# Fitting a nanobody to a YCII-related domain-containing protein

The site on this YCII-related domain-containing protein posed a mixed chemical problem. Nonpolar and aromatic side chains from helix and strand lay beside loops rich in charged and polar groups, so a binder had to cover a greasy surface while finding partners for the polar atoms around it.

Target sequence: MLEDHSTPIITDEYIVQMHARAKPYSLMILKAGEARHQDGAEKILWEHAREIHALRVQGLLSIVCPVSDGSELEGIGIFNASVEEVKTIMDEHPGVNAGIFVYEIHPCRGFPGDSLPEERAT

Starting nanobody (VHH): EVQLVESGGGLVQAGGSLGLSCSASGLTFGLNDMGWYRQAPGKQREFVARILPDGETFYADTVKGRFTISRDNAKNTVYLQMNSLKPEDTAVYYCSSQILGWIDYWGQGTLVTVSS

Numbering runs sequentially along each chain and follows no antibody scheme. All structures and outcomes here were computed, with each effect reflecting a model's assessment of the interface and none a measurement.

In the starting model, the nanobody's CDR3 met the nonpolar surface. Its Trp102 lay against the target's His48, Ala49, Ile52, His53, Val64 and Pro66, while CDR1, CDR2 and the framework reached the target's loops. Each candidate was compared with its parent, the best design up to that point.

## The CDR3 tip and the Ser68 loop

The first candidate combined L100W, W102S and D104L in CDR3, and predicted binding was weaker. The model could not place it confidently on the target. In the parent, Leu100 only grazed the target's Pro66, but Trp102 made extensive contacts and Asp104 formed a salt bridge with the target's Arg36. Removing both the large ring and the charge was a plausible cause, although the three mutations could not be separated.

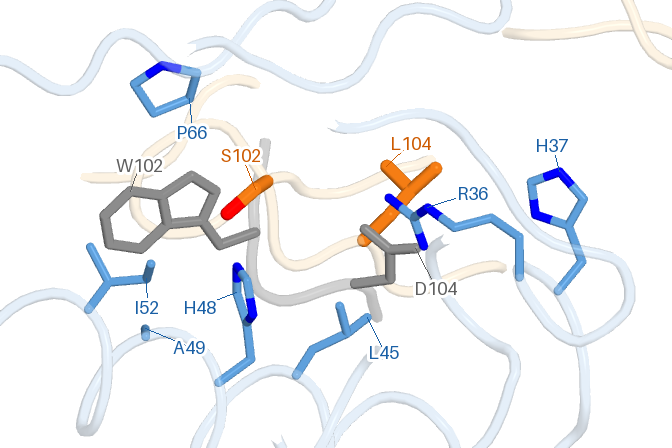
W102S and D104L near the target's Arg36, His48, Ile52 and Pro66, with old side chains in gray, new ones in orange and target residues in blue. Throughout, dashed lines are the polar contacts of just the one model drawn; a bond that most other predictions lack is treated as absent in the text.

F58Y, in CDR2, left predicted affinity essentially unchanged. Phe58 had rested on the target's Asp69, and tyrosine kept that contact while also reaching Ser68. Elsewhere, the binder's Ile103 picked up the target's Ala49. This polar loop seemed to accept either ring, and Phe58 stayed.

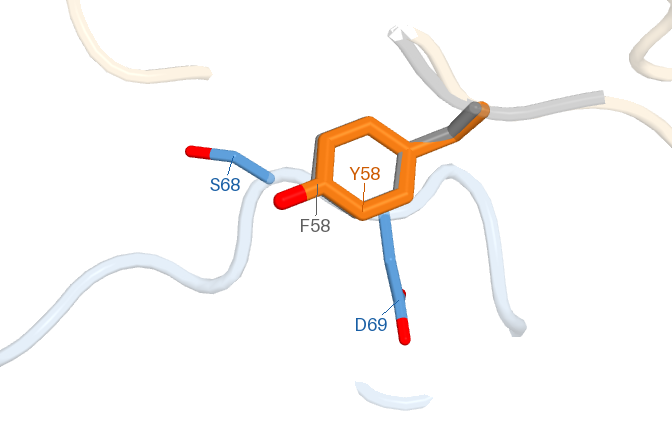
F58Y beside the target's Ser68 and Asp69.

With L52P and F58H in CDR2 and I99V in CDR3, the nanobody was expected to be a weaker binder. No reliable pose emerged. Leu52 and Phe58 had covered the target's Ser68 and Asp69, whereas Ile99 had no consistent contact. Proline may have distorted CDR2, or histidine may have covered the loop less well.

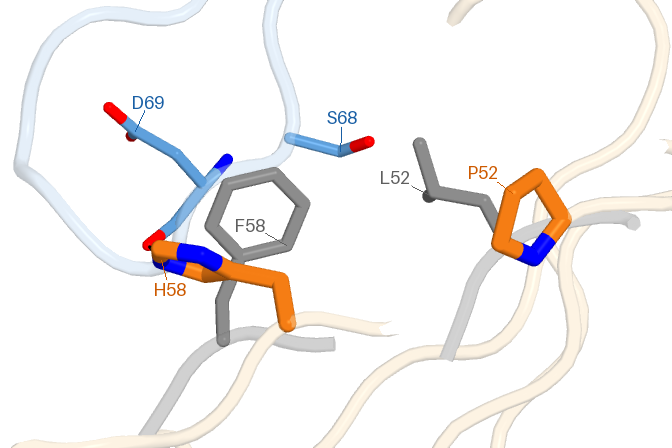
F58H and L52P with the target's Ser68 and Asp69.

## The helix face and the neighboring loops

I103M, in CDR3, lowered predicted affinity. Ile103 had packed against Leu45 and Trp46 on the target's helix, and with methionine the placement of the nanobody became uncertain. Both residues are nonpolar, which suggested that shape mattered: a compact, branched side chain may suit this surface better than a long, flexible one.

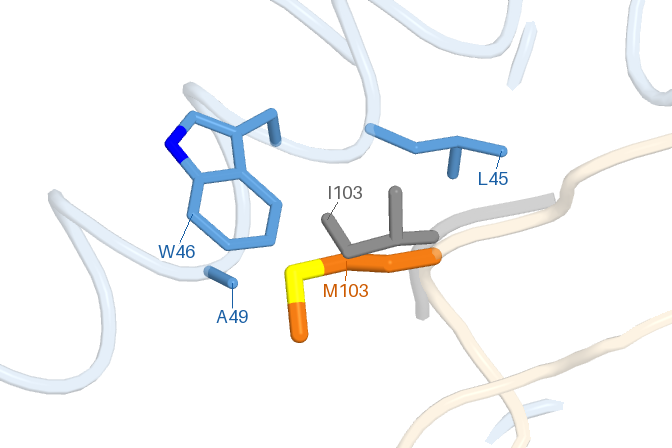
I103M facing the target's Leu45, Trp46 and Ala49.

Next came R50Y in CDR2 with Q98H and Y105L in CDR3, for which predicted binding was weaker. The complex could not be modelled with confidence. In the parent, Arg50 donated a hydrogen bond to the backbone of the target's Ser68, and Gln98 just brushed Arg36. Tyr105 lay on the target's Glu42 and hydrogen-bonded to Trp46, a bond that a leucine side chain cannot make. Any of the three mutations could have contributed.

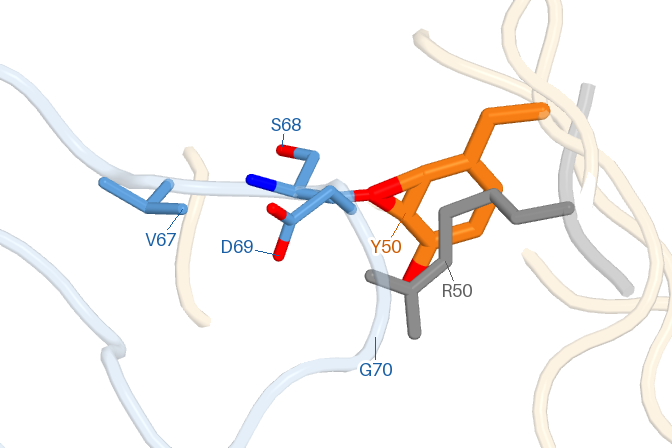
R50Y alongside the target's loop from Val67 to Gly70.

L52M on its own was expected to give a weaker binder. Leu52 had leaned on the target's Ser68, and the methionine version found no dependable pose. That modest contact did not readily explain the result.

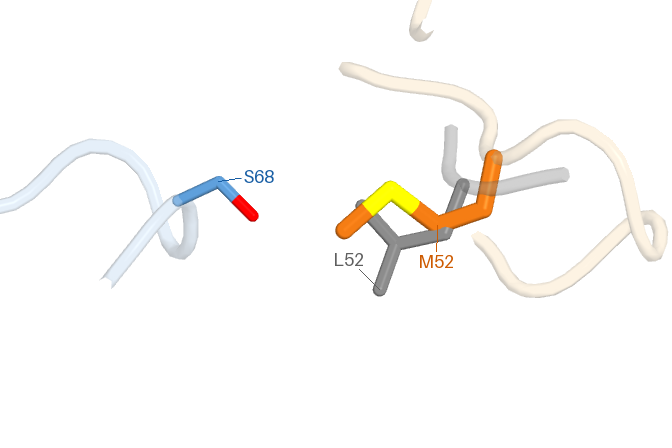
L52M next to the target's Ser68.

After R50T, predicted binding was about the same. Threonine gave up the hydrogen bond to the target's Ser68 backbone and packed on Asp69 instead, while the binder's Leu52 lost touch with Ser68. Neither lost contact therefore looked indispensable. The starting design remained the parent.

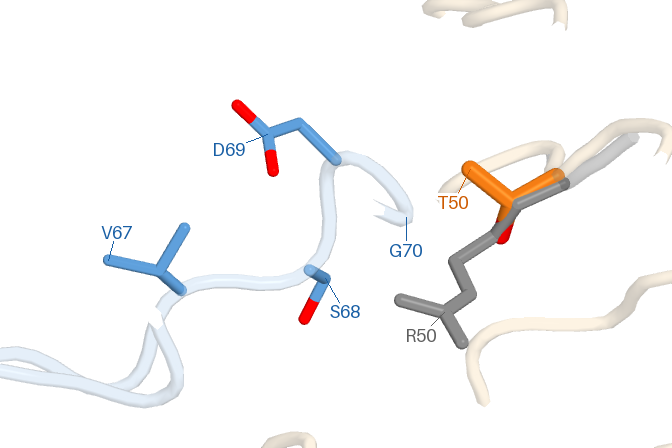
R50T with the target's Val67, Ser68, Asp69 and Gly70.

## CDR3 between Glu74 and Trp46

The combination of L52N, Q98R and I103V raised predicted affinity. Asn52 made no consistent contact where leucine had met the target's Ser68. Arg98, replacing a barely engaged glutamine, packed on Ser68 and formed a salt bridge with the target's Glu74, although it also came close to the like charge of Arg36. Val103 kept the helix contacts with Leu45 and Trp46 and added Glu42.

Nearby, the binder's Arg50 now packed on Ser68 as well. Trp102 gained the target's Leu30 and, through its own backbone, a hydrogen bond to Arg36, while losing Ala49 and His53. The new salt bridge was an attractive explanation, but no candidate isolated it. All three mutations were carried forward.

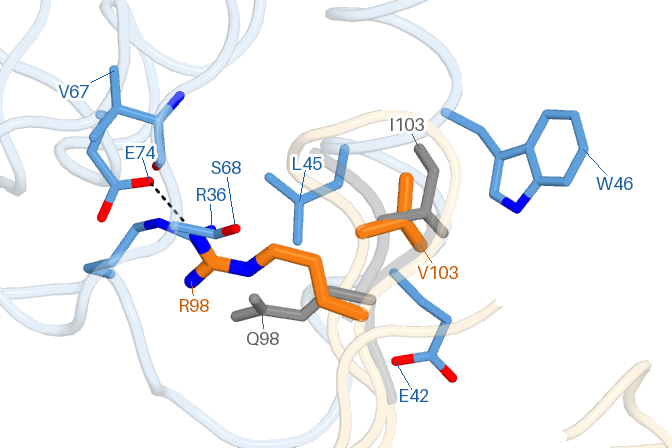
Q98R and I103V among the target's Arg36, Glu42, Leu45, Trp46, Ser68 and Glu74.

On this new parent, I99V, V103A and Y105M made predicted binding much weaker. The model no longer settled on a convincing complex. All three original side chains touched the target's Trp46, with Val103 also covering Leu45 and Glu42 and Tyr105 supplying a hydrogen bond. Trimming two and removing the hydroxyl of the third probably left too little to hold the helix.

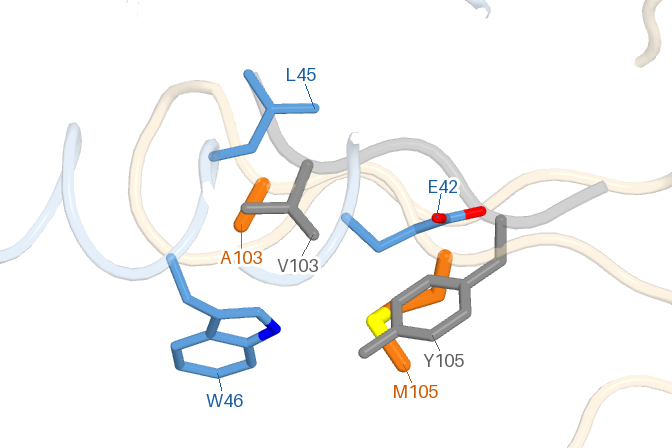
V103A and Y105M opposite the target's Glu42, Leu45 and Trp46.

The single CDR3 mutation L100A was expected to produce a much stronger binder. Leu100 had packed on the target's Trp46 in this parent, and alanine still did so with only a methyl group. Meanwhile the binder's Trp102 recovered its contact with Ala49. I would infer that leucine was more bulk than the position needed, and that removing it let CDR3 sit more snugly against the helix. This candidate became the parent.

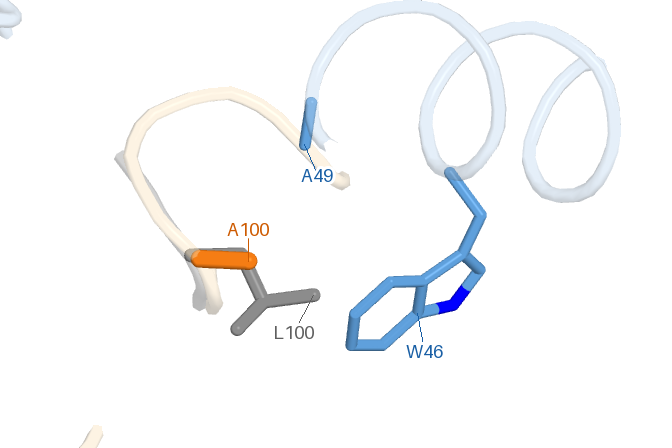
L100A near the target's Trp46 and Ala49.

For I99V together with A100L and V103I, predicted affinity was far lower. Leu100 and Ile103 maintained their predecessors' helix contacts, but Val99 lost its hold on the target's Trp46. The binder's Arg98 came off Ser68, and Trp102 again left Ala49. Restoring leucine fitted the idea of crowding at position 100, though the other two mutations may have added to the loss.

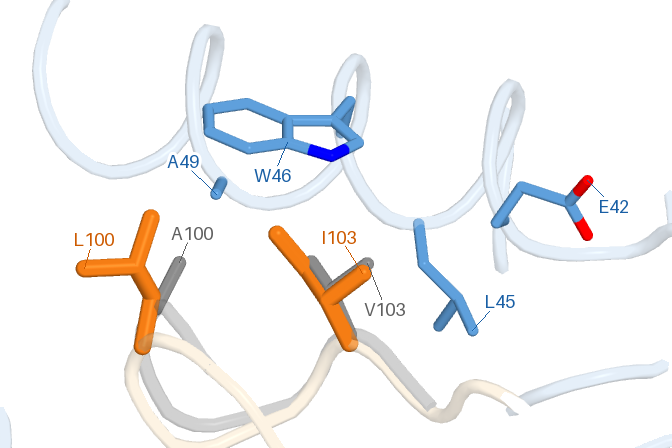
V103I and A100L with the target's Glu42, Leu45, Trp46 and Ala49.

A candidate carrying R50A, I99V and G101I was expected to be a much weaker binder. Ala50 and Val99 kept only glancing contact with the target's Ser68 and Trp46, respectively, while Ile101 packed on Pro66, which glycine had hardly reached. The binder's Asp33 gained packing on Ser68, and Arg98 traded its packing there for hydrogen bonds to Ser68 and the Val67 backbone.

Trp102, however, lost the hydrogen bonds it had in the parent to the target's Arg36 and to the Glu74 backbone. A branched residue in place of the flexible glycine next door may have shifted it, but that remained a conjecture with three mutations present.

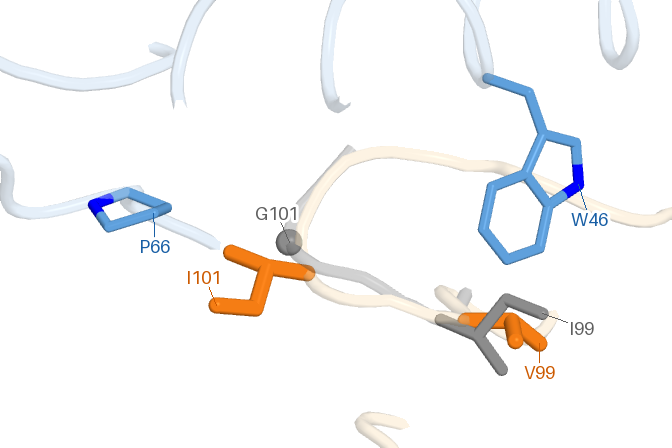
G101I and I99V by the target's Pro66 and Trp46.

## Around Arg36 and the rim of the interface

D104Y weakened predicted binding. Asp104 had paired with the target's Arg36, whereas the neutral tyrosine simply packed on Arg36 and His37. The binder's Asp33 lost its hydrogen bond to Ser68. Arg98 left Ser68 too, moving away from Arg36 and bonding to the Val67 backbone. Even with those like charges separated, aromatic packing apparently did not replace the salt bridge.

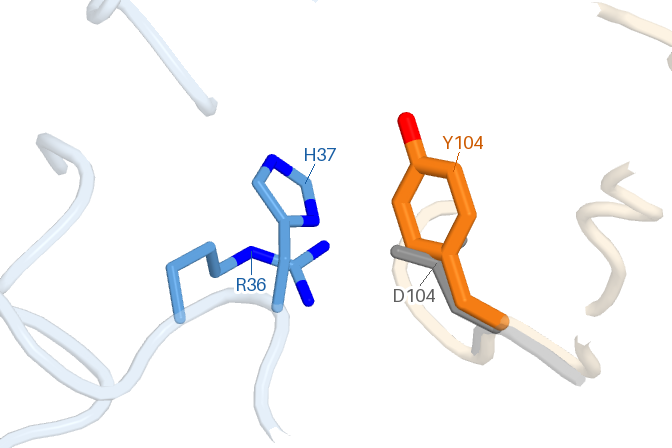
D104Y against the target's Arg36 and His37.

With D104E, predicted affinity was effectively level with the parent's. Glutamate preserved the salt bridge to the target's Arg36 despite its extra methylene. Taken with the tyrosine result, this suggested that charge mattered more than exact length. Asp104 was retained.

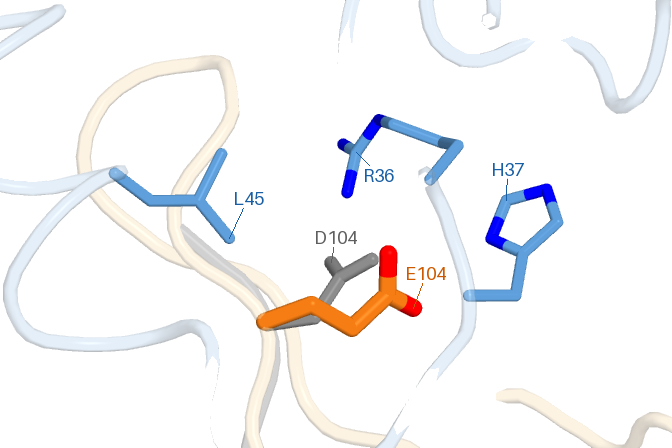
D104E near the target's Arg36, His37 and Leu45.

A100N was expected to make the nanobody a weaker binder. Asparagine still packed on the target's Trp46, but the binder's Trp102 lost Ala49, as it had when leucine was put back. A polar and a nonpolar residue had now both fared worse than alanine, which pointed to size as the likely constraint.

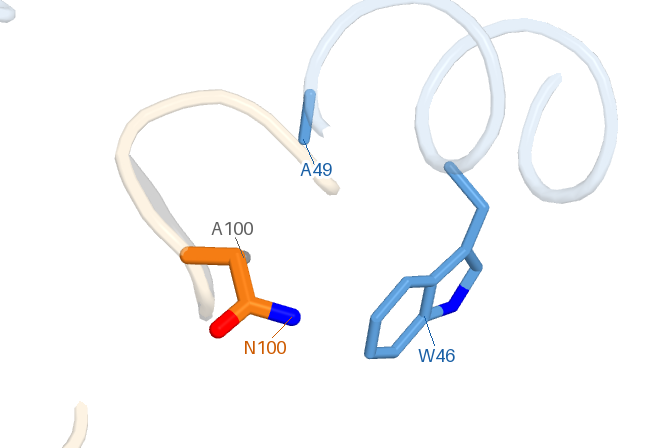
A100N beside the target's Trp46 and Ala49.

P53R, in CDR2, gave stronger predicted binding and was kept. Neither proline nor arginine made a consistent contact with the target, so the contacts did not explain the gain. Greater backbone freedom, or a long-range attraction to this acidic target, were possibilities only.

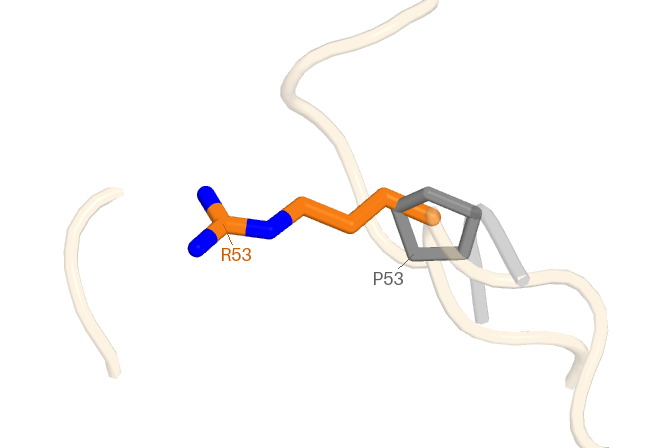
P53R, with no target residue close enough to be drawn.

## What the target wants from a binder

The best design carried L52N, P53R, Q98R, L100A and I103V. Its interface was modelled with confidence, and it was expected to be a much stronger binder than the starting nanobody.

Final sequence: EVQLVESGGGLVQAGGSLGLSCSASGLTFGLNDMGWYRQAPGKQREFVARINRDGETFYADTVKGRFTISRDNAKNTVYLQMNSLKPEDTAVYYCSSRIAGWVDYWGQGTLVTVSS

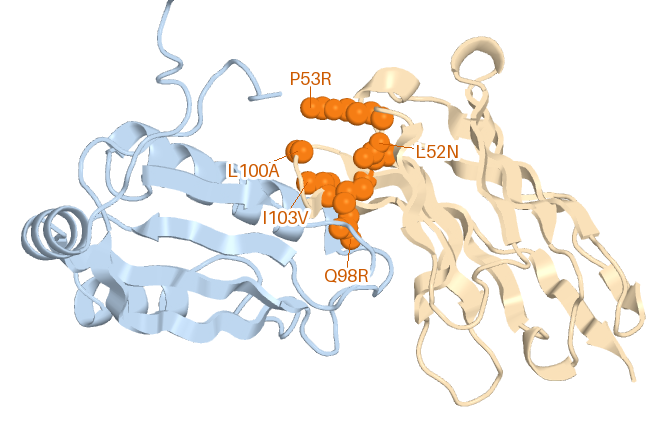
The whole final complex, with the target in pale blue, the binder in pale orange and the side chains that differ from the start as orange spheres.

The predictions favored a CDR3 built around Trp102, which in the final model filled the space lined by the target's Leu30, His48, Ala49, Ile52, Val64, Pro66 and Phe101 and made hydrogen bonds to Arg36 and the Glu74 backbone. Against the helix bearing Trp46, they favored a small residue at binder position 100, a compact branched one at 103, and retention of Ile99 and Tyr105. Around that core, they favored an acidic side chain at 104 for the target's Arg36 and, on less direct evidence, arginine at 98 for Glu74.

Contacts from the binder's Asp33 and from framework residues Tyr37, Arg45, Phe47 and Trp106 were present in both the starting and final models, but were never probed. CDR2 tolerated threonine at 50 and tyrosine at 58, and arginine was preferred to proline at 53.

The predictions argued against bulk at 100, methionine at 52 or 103, and loss of the negative charge at 104. Shortening Ile99, enlarging Gly101 and replacing Trp102 or Tyr105 also looked risky, although each was tried only alongside other mutations.